# Reshaping a nanobody against an Eggerthella transcriptional regulator

The surface covered by this nanobody lay on a metal-dependent transcriptional regulator from Eggerthella. It included a helix bearing both acidic and hydrophobic side chains, a neighbouring tyrosine, and a stretch of loop and strand at the end of the chain shown. None of these binders was made or assayed, and all structures and outcomes were computed.

Target sequence: MTLSESREDYLENLLILETRSGGFVRQVDMASRMGFSKASISKAMSSLSAEGYVEFRPRGLVRLSNGGTQNR

Starting nanobody: QVQLQESGGGLVQAGGSLRLSCAASGRTSSIYLMGWFRQAPGKEREFVAAIRWSSGKTYDADSVKGRFAISRDNAKNTVYLQMNSLKPEDTAVYYCAALVLERSGSRPLFSRYWGQGTQVTVSS

Co-folded model of the target and the binder:
């Protein structure tokens, strides 16, 4: 079993989960989906947030930085 | 500003095949990822497949793995979803989606774009 910690994989899984959840994603759900520890997810989310790719909300909720949603 | 135009939906018998297309137009230079979601009546929208624009890496939902294949044509800013071995459970409106990485100064922002959807109906 090969584990990937590439930053882009985290971003893509965030998109997948945010569409299911209607917005913000629990880090525990990221951990479950990707098969990583909660600590690994938390470290990655913190790193991506420091670079502006990820936004945090209370209770550990995260999402991709939001430039908006557009139809057409 | 990006517009997405789906095509290729229709009615097909179980076991058959369809190919969906989604063309992106407008300010397409910063597309990060394109893909497909679907929504059946009475169900929530679910992820189907996506392709990372820079690398061509693909992601598939378990429910379609081995049956659907996403691909792209970079010159046309178009993604395709080849759907094989179709089942009645695949009946849904299929939506093209794009994630565009924009920057305001050094600040990255992801803008989400959706098409209007194309109906796929699989009869038994």
């Amino acid at each position: 079993m090969t584990l990937s910690e590439s930053r882009e994989d985290y971003l893509e899984n965030l998109l997948i989960l945010e569409t299911r959840s209607g917005g913000f994603v629990r880090q525990v759900d990221m951990a479950s989906r990707m098969g990583f520890s909660k600590a690994s997810i938390s470290k990655a989310m913190s790193s991506l947030s420091a670079e502006g790719y990820v936004e945090f909300r209370p209770r550990g909720l995260v999402r991709l930085s939001n430039g908006g949603t557009q139809n057409r | 500003q990006v517009q997405l135009q789906e095509s290729g939906g229709g009615l097909v018998q179980a076991g058959g095949s369809l190919r969906l297309s989604c063309a992106a137009s407008g300010r397409t230079s910063s597309i990060y990822l394109m893909g497909w979601f679907r929504q059946a009546p009475g169900k929530e929208r679910e992820f189907v497949a996506a392709i990372r624009w820079s690398s061509g890496k693909t992601y598939d939902a378990d429910s379609v793995k081995g049956r659907f294949a996403i691909s792209r044509d970079n010159a046309k800013n178009t993604v395709y979803l080849q759907m094989n071995s179709l089942k009645p459970e695949d009946t849904a409106v299929y939506y093209c989606a794009a994630l565009v990485l924009e920057r305001s100064g050094s600040r990255p922002l992801f803008s989400r774009y959706w098409g209007q959807g194309t109906q796929v109906t699989v009869s038994s």

Residues were numbered sequentially along each chain, without an antibody numbering scheme. Each design was built from, and compared with, the best one so far, called the reference.

## CDR3 along the target's loop and strand

With leucine in place of the binder's Phe110, the nanobody was predicted to bind worse. Phenylalanine had rested against target Tyr53 and Leu64 while its backbone paired with those of Ser65 and Gly67. The design could not be placed reliably, but a smaller, branched side chain may have filled that space less well than a flat ring.

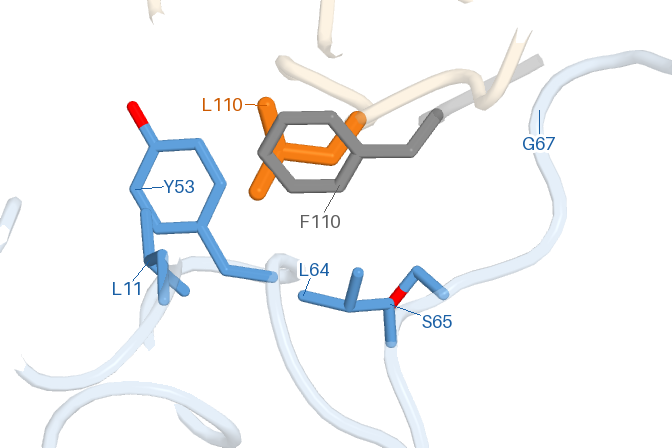
Leucine (orange) in place of binder Phe110 (gray), with target residues including Tyr53 and Leu64 in blue. Each close-up shows one of several predicted models, with close polar atoms joined by dashes; some don't hold up in repeat predictions, and the text doesn't count them.

For tryptophan in place of Pro108, the predicted effect on binding was a decrease. Proline had lain against target Gly52 and Tyr53, with a backbone hydrogen bond to Ser65. No dependable arrangement emerged for this design, leaving added bulk and lost loop rigidity as possible causes.

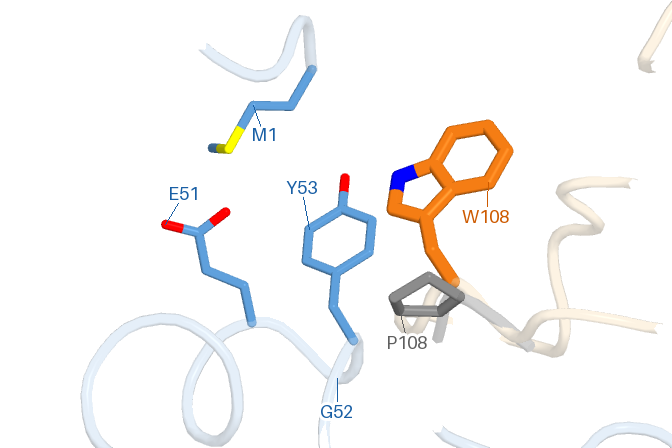
Tryptophan in place of Pro108, near target Gly52 and Tyr53.

Serine in place of Tyr113 registered no real difference from the reference in modelled binding. The ring's packing against target Gln70 gave way to a hydrogen bond with the same residue, apparently an even trade. Tyrosine stayed.

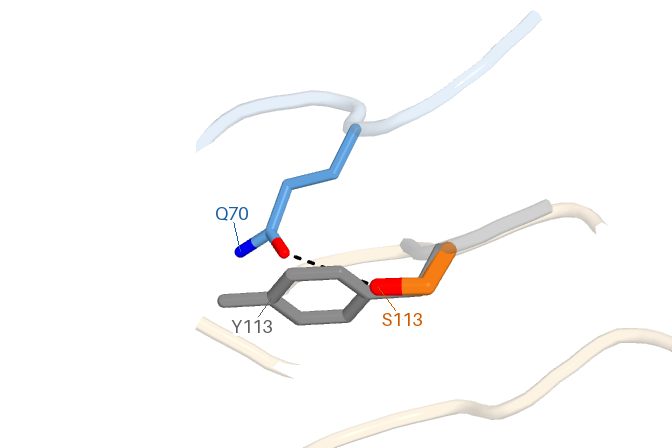
Serine in place of Tyr113, beside target Gln70.

## The acidic helix and the neighbouring hydrophobic patch

Asparagine in place of Arg52, in CDR2, brought neither gain nor loss in predicted binding. Arginine had formed salt bridges with target Glu8, Asp9 and Glu12, whereas asparagine only hydrogen-bonded to Glu8. The contacts did not explain why this cost so little.

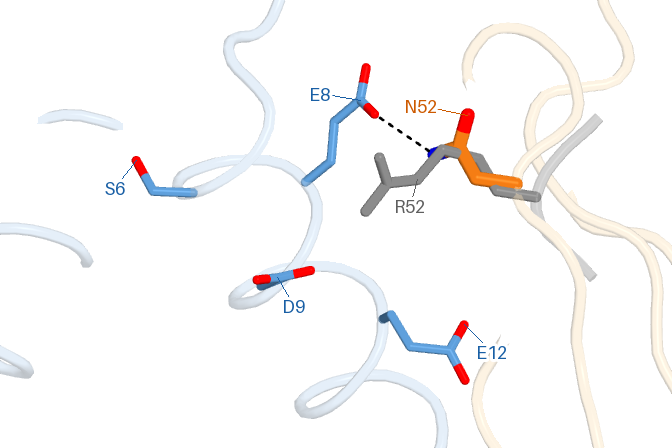
Asparagine in place of Arg52, with target Glu8, Asp9 and Glu12.

With arginine in place of Lys57, also in CDR2, computed binding resembled that of the reference. Either positive side chain formed a salt bridge with target Asp9, and lysine was retained.

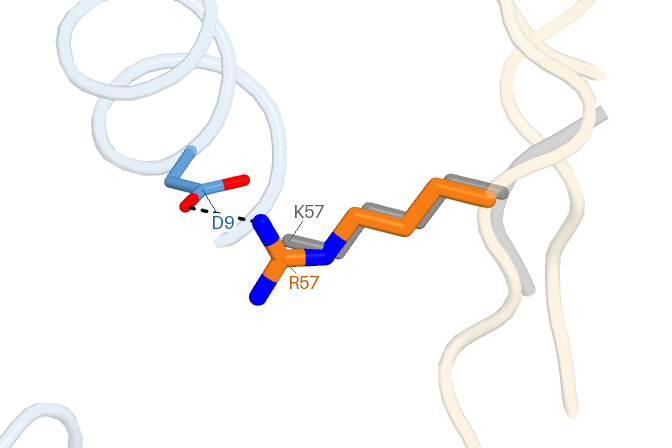
Arginine in place of Lys57, beside target Asp9.

Introduced into the reference's CDR3, serine in place of Phe110 produced a large loss in predicted binding. As with leucine, the model gave no trustworthy placement. The steeper loss suggested that a small polar group was an even poorer substitute for the ring against target Tyr53 and Leu64.

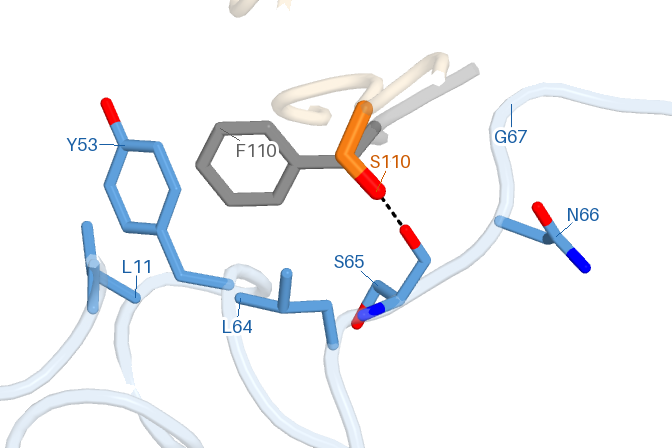
Serine in place of Phe110, near target Leu11, Tyr53 and Leu64.

With glycine in place of Arg52, the nanobody was expected to bind about as well as before. The position lost its salt bridges and merely grazed target Glu12. Binder Phe37 also left target Thr19, and binder Ser111 lost its hydrogen bond to target Gly67, so the contacts again failed to explain the tolerance.

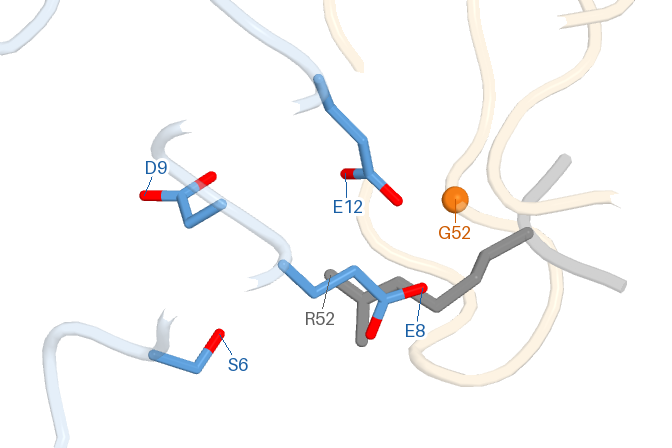
Glycine in place of Arg52, with target Glu8, Asp9 and Glu12.

For asparagine in place of Tyr59, in CDR2, the predicted effect was a large increase in binding, and this design became the reference. Tyrosine had hydrogen-bonded to target Asp9 and Glu12 and pressed against the latter, while asparagine kept just the bond to Glu12. Elsewhere, binder Tyr32 gained packing with target Leu3 and a hydrogen bond to Glu8, and binder Arg45 reached target Thr19. The shorter polar side chain may have let the whole nanobody settle more favorably against the helix.

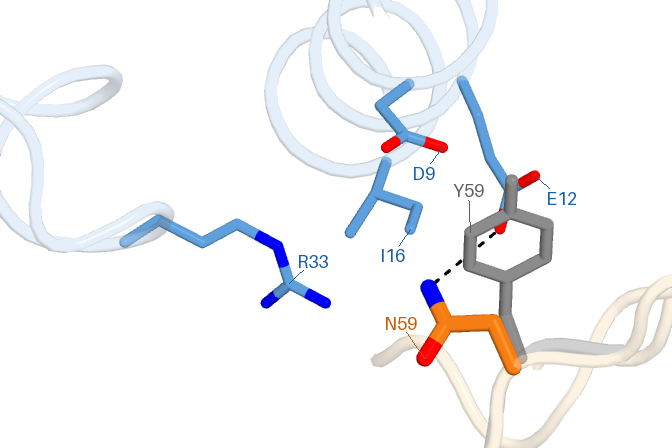
Asparagine in place of Tyr59, near target Asp9, Glu12 and Ile16.

## The end of CDR3 and the target's strand

Glycine in place of Arg112 marked a large predicted regression from the new reference. Arginine had formed a salt bridge with target Glu18 and hydrogen bonds to Asn66 and the backbone of Leu64 and Ser65. It had also lain against target Thr69 and paired backbones with Gly68 and Gln70. The glycine design had no reliable placement, plausibly because the side chain tying helix to loop was gone.

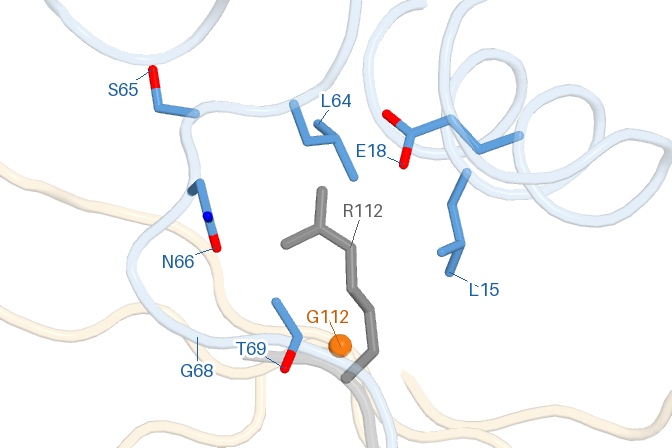
Glycine in place of Arg112, with target Glu18, Leu64 and Asn66.

Tyrosine in place of Arg112 was one to drop, with far worse predicted binding. It touched target Leu15, hydrogen-bonded to Glu18 and kept the backbone pairing with Gln70, but the salt bridge and the bonds to the loop disappeared. Binder Pro108 and Ser111 also lost hydrogen bonds to that loop. A neutral ring apparently could not replace arginine's charge and spread of hydrogen-bond donors.

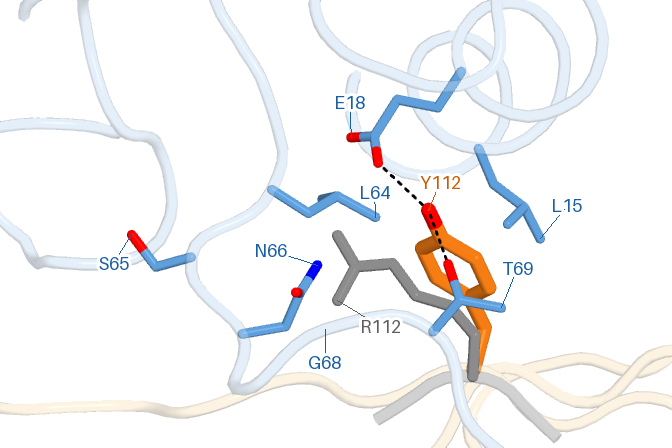
Tyrosine in place of Arg112, near target Leu15, Glu18 and Asn66.

With phenylalanine in place of Tyr113, modelled binding was close to that of the reference, which stood. Both rings leaned on target Gln70, suggesting that the hydroxyl contributed little.

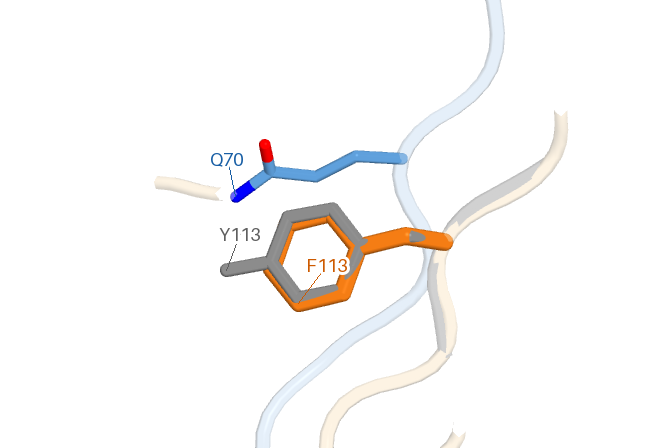
Phenylalanine in place of Tyr113, beside target Gln70.

## The CDR loops around the helix

Introduced into CDR1, phenylalanine in place of Tyr32 produced a gain in predicted binding and joined Asn59 in the reference. Tyrosine had contacted target Leu3 and Glu8, hydrogen-bonding to the latter. Phenylalanine gave up that bond and sat against target Glu8 and Leu11. The more hydrophobic ring probably suited Leu11 well enough to outweigh a hydrogen bond for which water could compete.

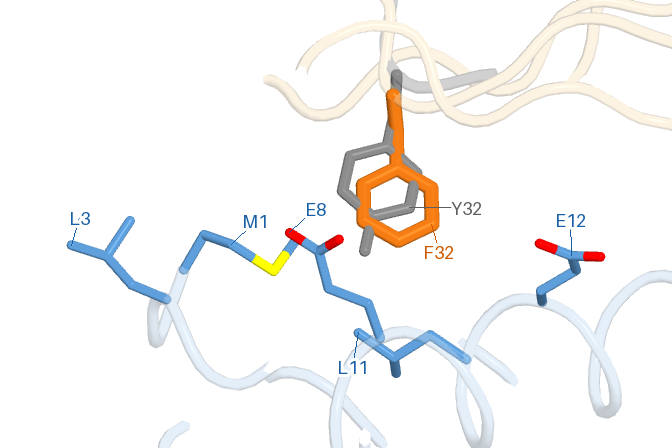
Phenylalanine in place of Tyr32, with target Leu3, Glu8 and Leu11.

With histidine in place of Arg112, the nanobody was predicted to bind worse. Histidine met target Leu15 but made none of arginine's polar contacts, and new packing by binder Leu109 and Phe110 did not appear to compensate. Shorter and mostly uncharged, it was probably unable to link target Glu18 to the loop.

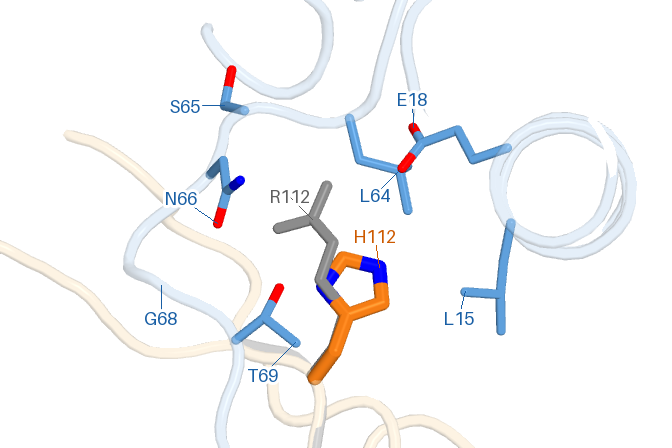
Histidine in place of Arg112, near target Leu15, Glu18 and Asn66.

For serine in place of Arg52, the computed effect was a large decrease in binding. A hydrogen bond to target Glu8 replaced the salt bridges to Glu8, Asp9 and Glu12, and binder Lys57 lost its bridge to target Glu5. Arg52 had been dispensable in the starting design, so either serine was particularly unsuitable or the interface had come to depend on arginine.

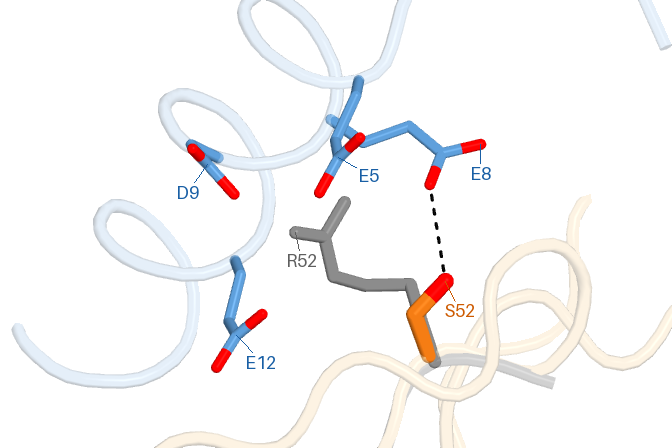
Serine in place of Arg52, with target Glu5, Glu8, Asp9 and Glu12.

Proline in place of Lys57 amounted to no predicted difference from the reference and was not kept. It still touched target Glu5 but lacked lysine's salt bridges to Glu5 and Asp9. New hydrogen bonds from binder Arg52 and Ser55 to target Glu8 may have offset the loss.

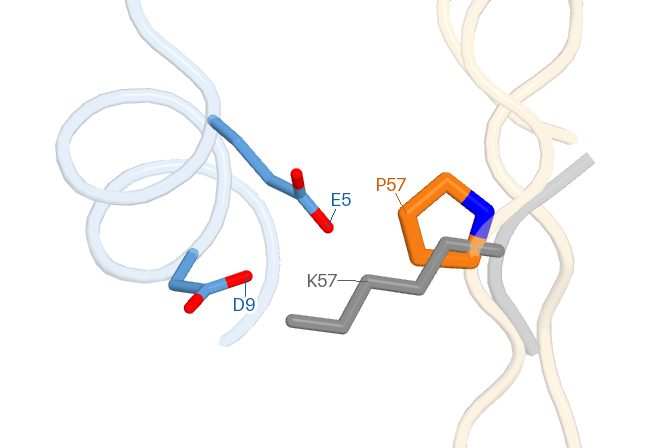
Proline in place of Lys57, beside target Glu5 and Asp9.

Glycine in place of Arg52, now made alongside Phe32 and Asn59, was one to discard, with far weaker predicted binding. Glycine only brushed target Glu8, and binder Phe37, Arg45 and Lys57 lost packing with target Ile16, Thr19 and Glu5, respectively. The same change had been neutral earlier, which suggested that the retained changes had made arginine's salt bridges important. Tolerance seen in one background did not carry over to another.

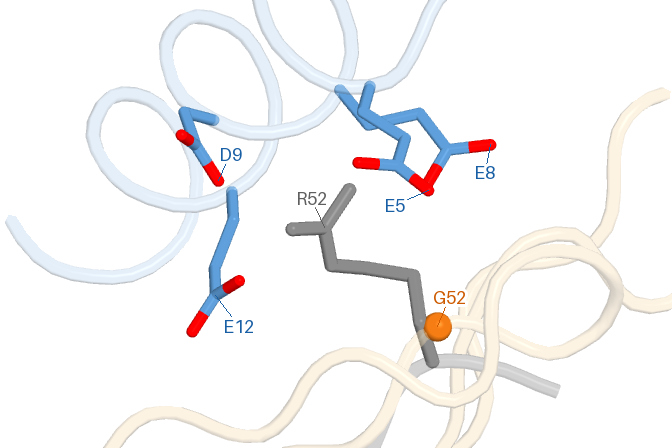
Glycine in place of Arg52, near target Glu5, Glu8, Asp9 and Glu12.

With methionine in place of Leu99, in CDR3, predicted binding trailed that of the reference. Both side chains nestled against target Leu15 and Leu64, so the local contacts offered no explanation. Methionine's greater flexibility may have mattered, as may the loss of binder Arg112's hydrogen bond to the backbone of target Leu64.

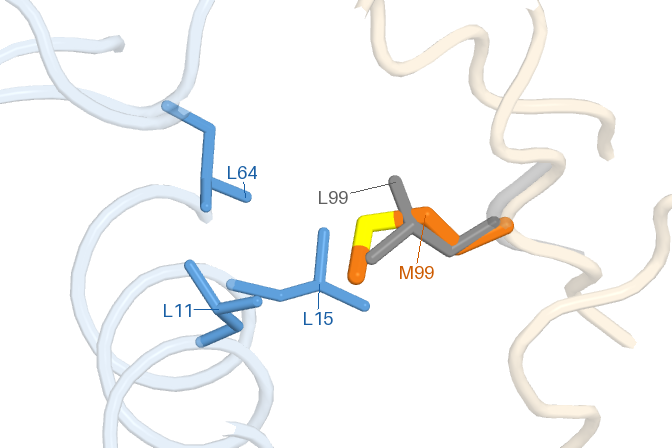
Methionine in place of Leu99, with target Leu11, Leu15 and Leu64.

## The whole interface

The best design carried phenylalanine in place of Tyr32 and asparagine in place of Tyr59. It had a confidently modelled interface and was predicted to bind far better than the starting nanobody.

Final nanobody: QVQLQESGGGLVQAGGSLRLSCAASGRTSSIFLMGWFRQAPGKEREFVAAIRWSSGKTNDADSVKGRFAISRDNAKNTVYLQMNSLKPEDTAVYYCAALVLERSGSRPLFSRYWGQGTQVTVSS

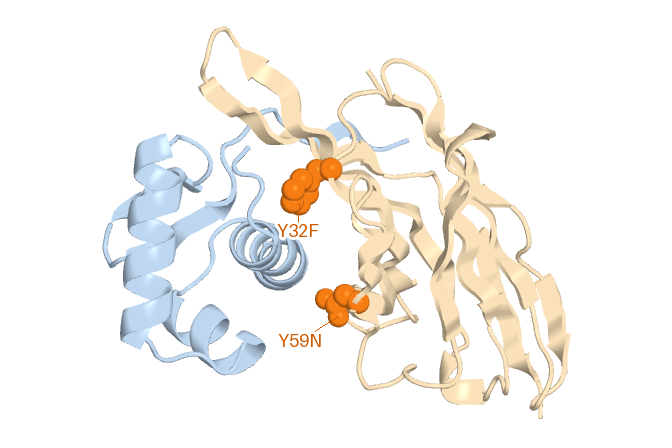
The final complex, with the target pale blue, the binder pale orange, and binder Phe32 and Asn59 as orange spheres.

Along the target's helix, the predictions favored a binder with a short polar side chain at position 59, a nonpolar ring at 32 and, once those were present, arginine at 52 facing target Glu8, Asp9 and Glu12. In CDR3 they favored phenylalanine at 110 against target Tyr53 and Leu64, and arginine at 112 between target Glu18 and the loop, supported by the binder's Leu99 and Pro108.

Binder positions 57 and 113 accepted the alternatives tried, without benefit. The predictions argued against shrinking Phe110, replacing Arg112 with a neutral residue, putting tryptophan at 108 or methionine at 99, and trading Arg52 for a small residue in the final interface.